How do you grip a surface that is greasy and charged at the same time? Our site on Prp, a bacterial ribosomal processing cysteine protease, set a helix bearing aromatic side chains beside a strand with an exposed backbone edge, with glutamates on both. We approached it with a nanobody.

The target sequence: MIRVEITRGRIKVNGHAGAGAKGSDPVCAAVSTLAWTLIYGISEVIGIEVTILREAKGELEAVWKNDNSREELVLVETVCGSLREIAKKNPKRIIMNDECAS

The starting nanobody: QVQLQESGGGLVQAGGSLRLSCAAAGRTDSIFIMGWFRQAPGKEREFVGTMSKSGGLTYYADSVKGRFIISRDNAKNTVYLQMNSLKPEDTAVYYCAASEDIRAFEGGYFYWGQGTQVTVSS

The two are predicted to dock like this:
């Protein structure tokens, strides 16, 4: 069970522990890729400082100051929408808590 | 190839400070993350902290948060580790590390420096 929490200014992903090998679980790989896409876009493309609070196997948490920019909103909503679609197709694998609203 | 050269290690009293430097040479344009690891005698190498080349992404080990600060000078392709409030348990060989992958801890690999000794006396 993968747990995803995403808001403007924070993302937390837990629960792909026990997957064994990286890339052996397509659902875990998809969630991880989207989470790191968000982090990369915030920090390296938009230029908002991101702090990793926790990064271990099966755990990722990052925070940034939401600057209320259109760029941050568009990116967060895009990643949130993609994660929501994956969660809908994998309801026994993914629990998603988000405040992206739509 | 990327070559990493550490400097600034030495002997310091507990409560003191020390600043390490790591200069990168070679094909540095592919480096995404630079940072620091350390290895105490008889222990496994442990993560200390990293910063993206842009400075926009940071991560520190819990054991050094608030005491150690990573900074960078992009013009010199150099990353620094400011170590404050040093304790005897900070005694270790400190290694500079660099990676081309933002997800280096998830199965990627690092380029490594030779290491520089930091000794904190009580």

Numbering runs sequentially along each chain and follows no antibody scheme. Every structure and outcome here was computed, so statements about binding describe predicted interface quality, untested by experiment.

In the starting model, the nanobody's CDR2 loop lay along the target strand, while CDR1 and CDR3 met the helix. A script chose the mutations, applying each set to the best design so far, the incumbent.

## Trial 1: E106->G

We began in CDR3 with E106->G. The glutamate had hydrogen-bonded to target W36 and, through its backbone, to K22, and it sat near target E55. The mutation was predicted to strengthen binding greatly, and it was kept.

Glycine only grazed E55, but the backbones of binder A104 and F105 now hydrogen-bonded to that residue, while binder R103 lost its bond to target S32. Removing a repulsion between negative charges probably let the loop settle against E55.

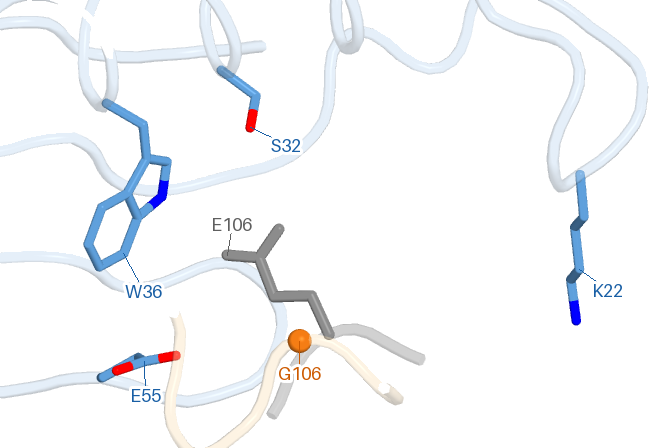
E106->G, with the old side chain in gray, the new residue in orange, and target K22, S32, W36 and E55 in blue. These views use one predicted model apiece and draw its polar contacts as dashes; only those that persist from model to model count as bonds in the text.

## Trial 2: T58->L/I102->V

Next came T58->L/I102->V. T58 had paired its backbone with target V50 and I52, and I102 had rested against target W36 and Y40. The variant ranked far below the incumbent.

It could not be placed reliably on the target. Leucine favors strands less than threonine does, and valine fills less space than isoleucine, so either could have been responsible.

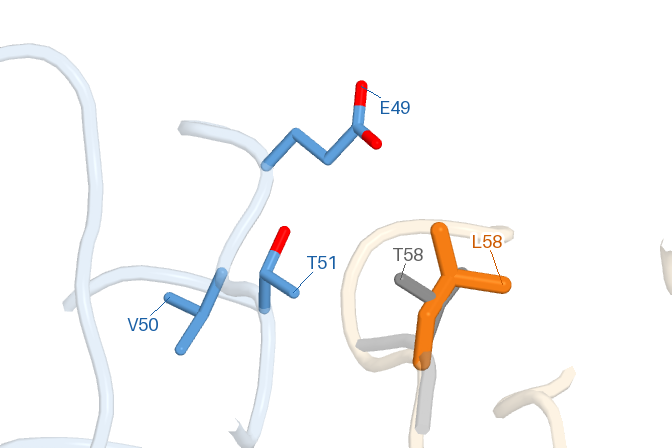
T58->L beside target E49, V50 and T51.

## Trial 3: A104->G/F105->Y

A104->G/F105->Y changed both residues whose backbones bonded to target E55, against which F105 also leaned. This was computed to be strongly unfavorable.

Y105 touched target W36 and E55, but G104 made no lasting contact, and both backbone bonds were gone. Glycine may have loosened the loop, or tyrosine may have pulled it aside.

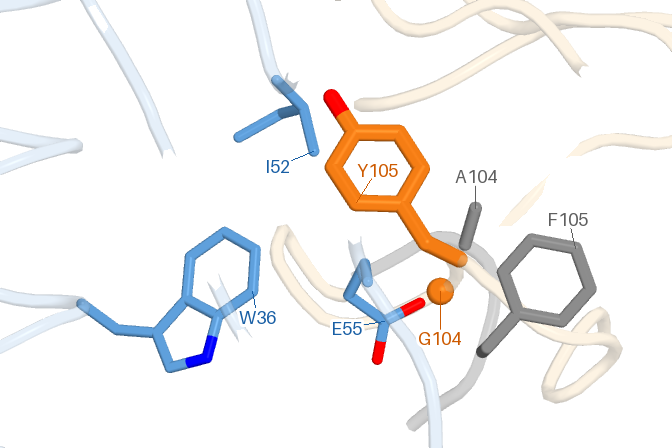
A104->G/F105->Y with target W36, I52 and E55.

## Trial 4: Y59->F/A104->V

Now consider Y59->F/A104->V. Y59 had lain against target I52 and E55 and bonded to the E55 backbone, while A104 had used its own backbone to bond to E55. The pair ranked higher and became the incumbent.

F59 gave up the hydrogen bond but added contact with target R54, and V104 kept its backbone bond. Branched valine might have steadied the loop, although neither mutation can be credited alone.

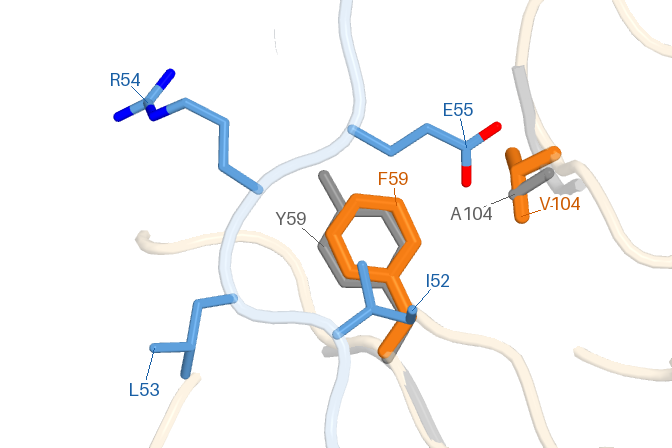
Y59->F/A104->V along target I52, L53, R54 and E55.

## Trial 5: G56->K/F59->Y

G56->K/F59->Y altered a glycine whose backbone paired with target V50, and returned the hydroxyl to the ring lying on target I52, R54 and E55. It was predicted to be helpful, and both mutations were carried forward.

K56 kept the pairing and reached target S43, G47 and E49, while Y59 regained its bond to the E55 backbone. The added surface, the restored bond or both could explain the gain.

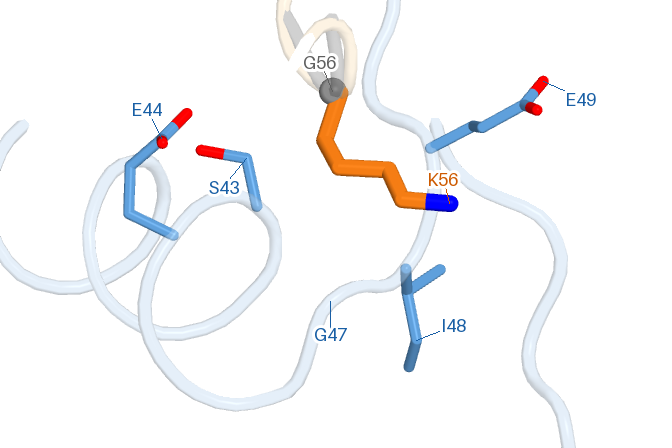
G56->K among target S43, E44, G47, I48 and E49.

## Trial 6: S54->G/F105->L

In S54->G/F105->L, the serine had hydrogen-bonded to target E44, and the phenylalanine had met target E55 through packing and a backbone bond. Binding was predicted to weaken sharply.

L105 preserved both kinds of contact, whereas G54 hardly reached E44. That points toward the lost serine bond, though losing the aromatic ring may also have mattered.

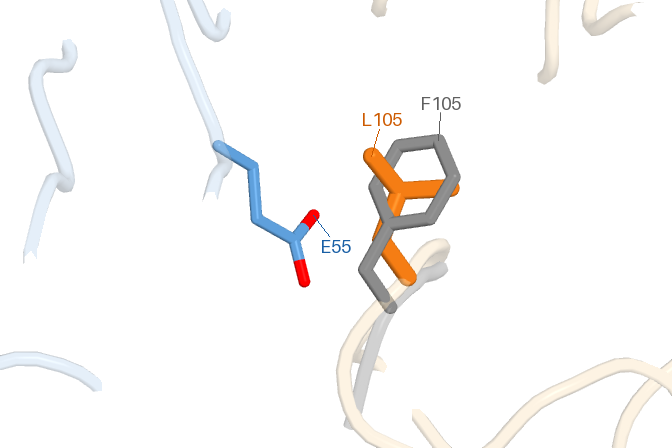
F105->L next to target E55.

## Trial 7: Y59->F/G106->Y

Y59->F/G106->Y removed the hydroxyl bonded to the backbone of target E55 and replaced a glycine that by now had no stable partner. It ranked about level with the incumbent, which stayed.

F59 kept its packing without the bond. Y106 touched target A56 and K57 and bonded to the K57 backbone. A gain may have offset a loss, or both changes may have mattered little.

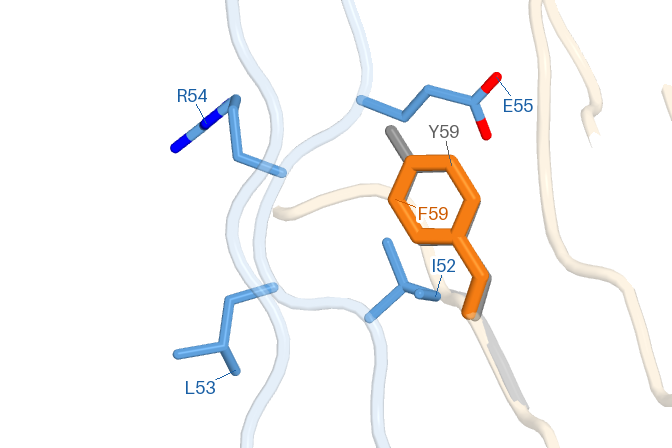
Y59->F against target I52, L53, R54 and E55.

## Trial 8: I102->Y

What about I102->Y, at the isoleucine resting on target W36 and Y40? This single mutation was computed to be highly unfavorable.

Tyrosine touched the same two rings, but binder F105 lost its backbone bond to target E55. The larger side chain probably displaced the loop, with the cost appearing three residues away.

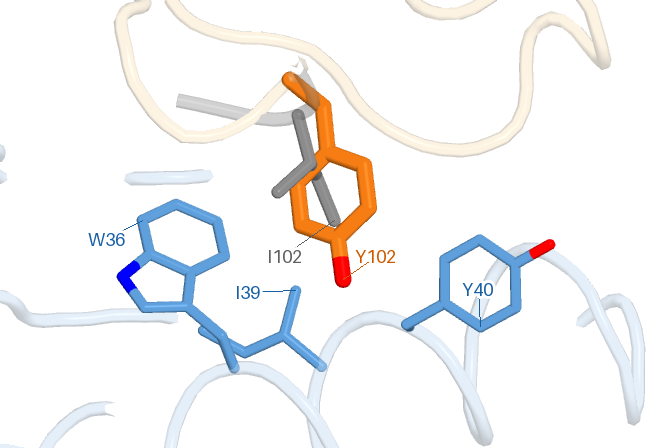
I102->Y facing target W36, I39 and Y40.

## Trial 9: K56->Y

K56->Y replaced the lysine that lay across target S43, G47 and E49 and paired with V50. The swap was predicted to be harmless but brought no gain, so lysine remained.

Tyrosine kept all those contacts and added target I48. A positive charge therefore seemed dispensable here, even beside a glutamate.

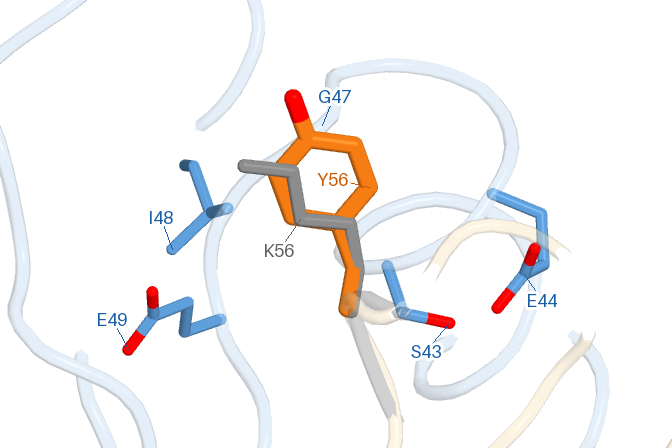
K56->Y near target S43, E44, G47, I48 and E49.

## Trial 10: V104->Y

With V104->Y we returned to a residue whose contact was a backbone bond to target E55. The design ranked far worse.

Y104 lost the bond and scarcely brushed E55. Alanine and valine had both supported it, which suggests that a bulky ring kept the backbone from taking up the same position.

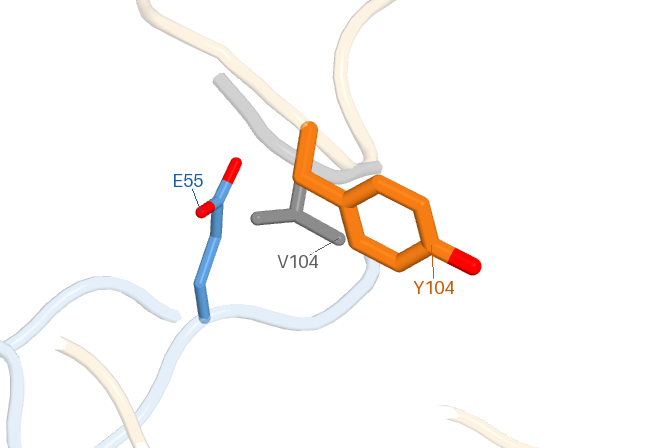
V104->Y with target E55.

## Trial 11: L57->E/F105->L

L57->E/F105->L changed a leucine nestled among target I39, V50 and I52, along with the phenylalanine on target E55. It was predicted to be very harmful.

No dependable binding arrangement emerged. Pushing a carboxylate into a hydrophobic patch is a plausible cause, since it would shed water without finding a partner, but F105->L could have contributed.

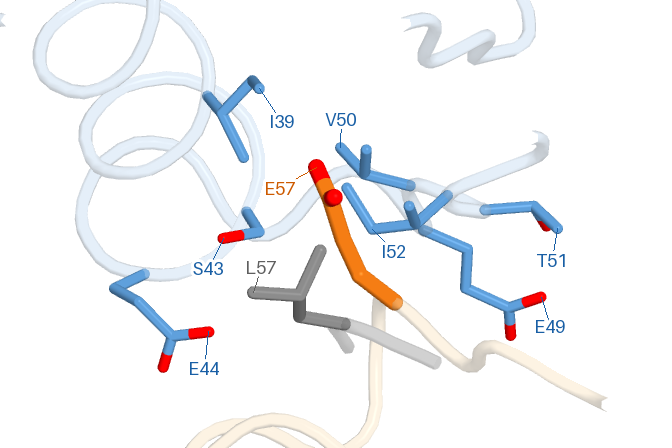
L57->E, overlaid on the earlier design's pose, with target residues including I39, V50 and I52.

## Trial 12: K56->D/Y59->T

Then came K56->D/Y59->T. K56 had contacted target S43, G47, E49 and V50, and Y59 had covered target I52, R54 and E55. The variant ranked much lower.

Its placement was too uncertain to read contacts from. Aspartate may have been repelled by E49, and threonine was probably too short to replace the ring.

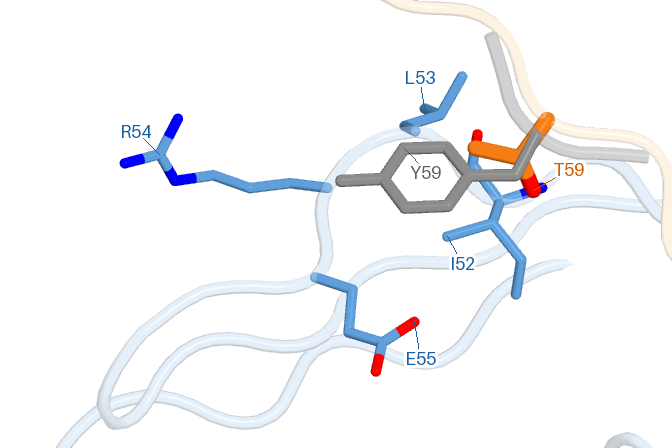
Y59->T, superimposed on the earlier design's pose, beside target I52, L53, R54 and E55.

## Trial 13: L57->I/R103->V

L57->I/R103->V involved the leucine on target I39, V50 and I52 and the arginine on target W36. Predicted binding weakened greatly.

I57 touched S43 and I52 only, and V103 all but left W36. Binder V104 moved onto W36 and lost its bond to E55. New contacts from binder K56 to the target G47 backbone and from binder F105 to target L60 did not compensate. Both loops seemed to have shifted, so either mutation could have been costly.

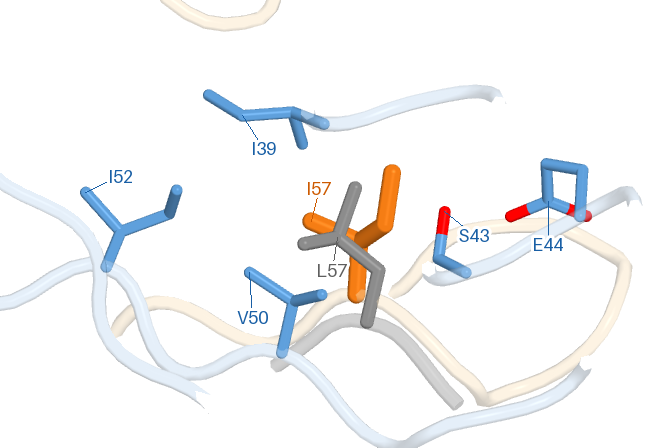
L57->I amid target I39, S43, E44, V50 and I52.

## Trial 14: G106->S

G106->S put a small polar side chain where glycine had no consistent contact. It was computed to be roughly neutral, and glycine stayed.

Serine bonded to target E55 through both backbone and side chain, so the contacts alone did not explain the tie. Alongside glycine and tyrosine, it suggested that what counted here was the absence of glutamate.

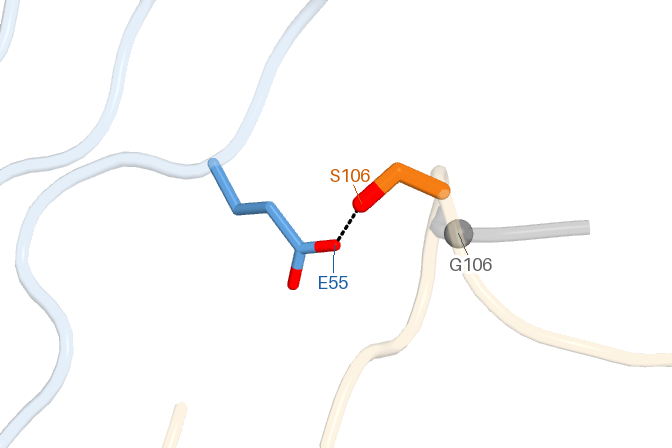
G106->S beside target E55.

## Trial 15: L57->P/F105->W

L57->P/F105->W again changed the leucine on target I39, V50 and I52 and the ring on target E55. This combination ranked far lower.

The model gave no trustworthy complex. Proline could have distorted the backbone between two strand-pairing residues, and tryptophan could have crowded CDR3.

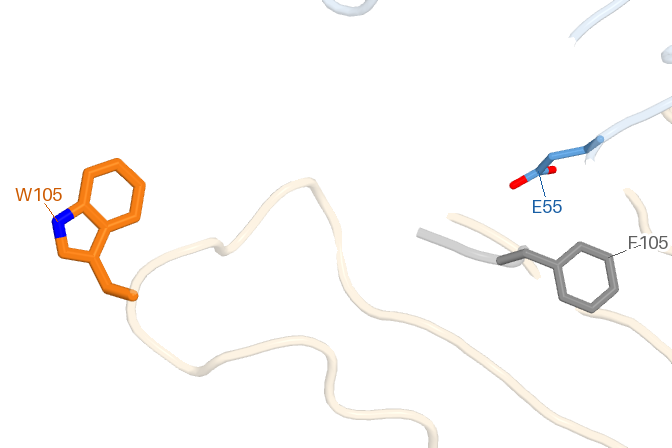
F105->W, laid onto the earlier design's pose, near target E55.

## Trial 16: L57->M/F105->R

L57->M/F105->R put a flexible hydrophobic chain where leucine had met target I39, V50 and I52, and a positive charge where phenylalanine had met target E55. It was computed to be strongly unfavorable.

M57 traded V50 for target S43. R105 still touched E55 but lacked the backbone bond. Either loss may have mattered, and the opposite charges evidently did not rescue the pair.

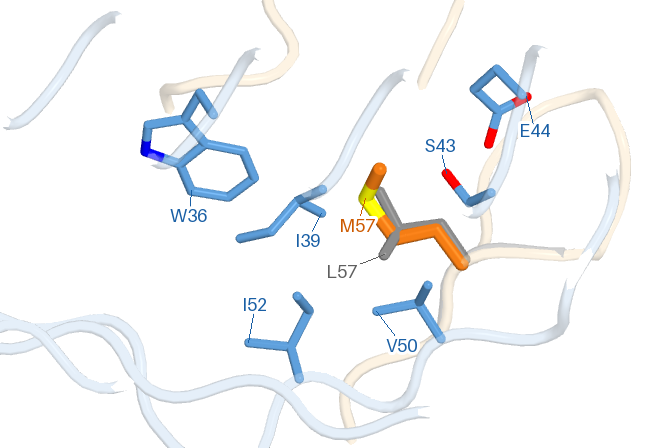
L57->M with target W36, I39, S43, E44, V50 and I52.

## What this target wants

The best design was the incumbent from trial 5: QVQLQESGGGLVQAGGSLRLSCAAAGRTDSIFIMGWFRQAPGKEREFVGTMSKSGKLTYYADSVKGRFIISRDNAKNTVYLQMNSLKPEDTAVYYCAASEDIRVFGGGYFYWGQGTQVTVSS

It carried G56->K/A104->V/E106->G, ranked far better than the start, and had a confidently predicted interface.

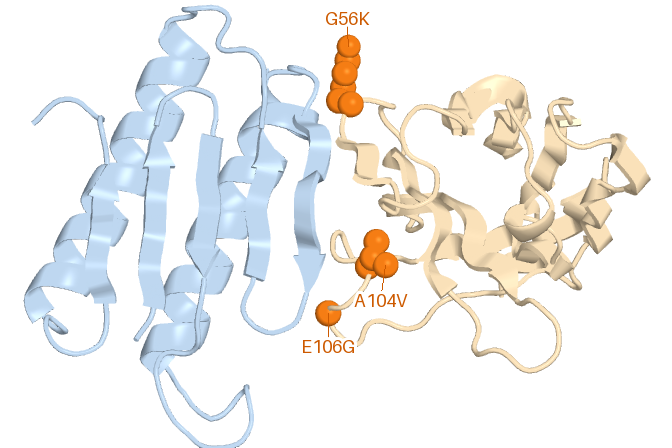
The final complex, with the target in pale blue, the binder in pale orange, and side chains that differ from the start as orange spheres.

So what did the predictions favor? In CDR2, they favored backbone pairing from binder 56 and 58 to target V50 and I52, with leucine at 57 filling the hydrophobic patch and an aromatic ring at 59. Lysine or tyrosine served at 56. Binder S52 and S54 offered hydroxyls to target E44, while F32 of CDR1 covered target Y40 and E44.

In CDR3, they favored isoleucine at 102 and arginine at 103 against target W36, followed by a compact residue at 104 and phenylalanine at 105, both presenting their backbones to target E55. Position 106 accepted uncharged residues of several sizes.

They argued against glutamate at 106 and tyrosine at 102 or 104. Every variant replacing L57 or F105 also ranked far worse, though always with a second mutation present. Overall, preserving the backbone hydrogen bonds and the hydrophobic fit appeared to count for more than adding contacts.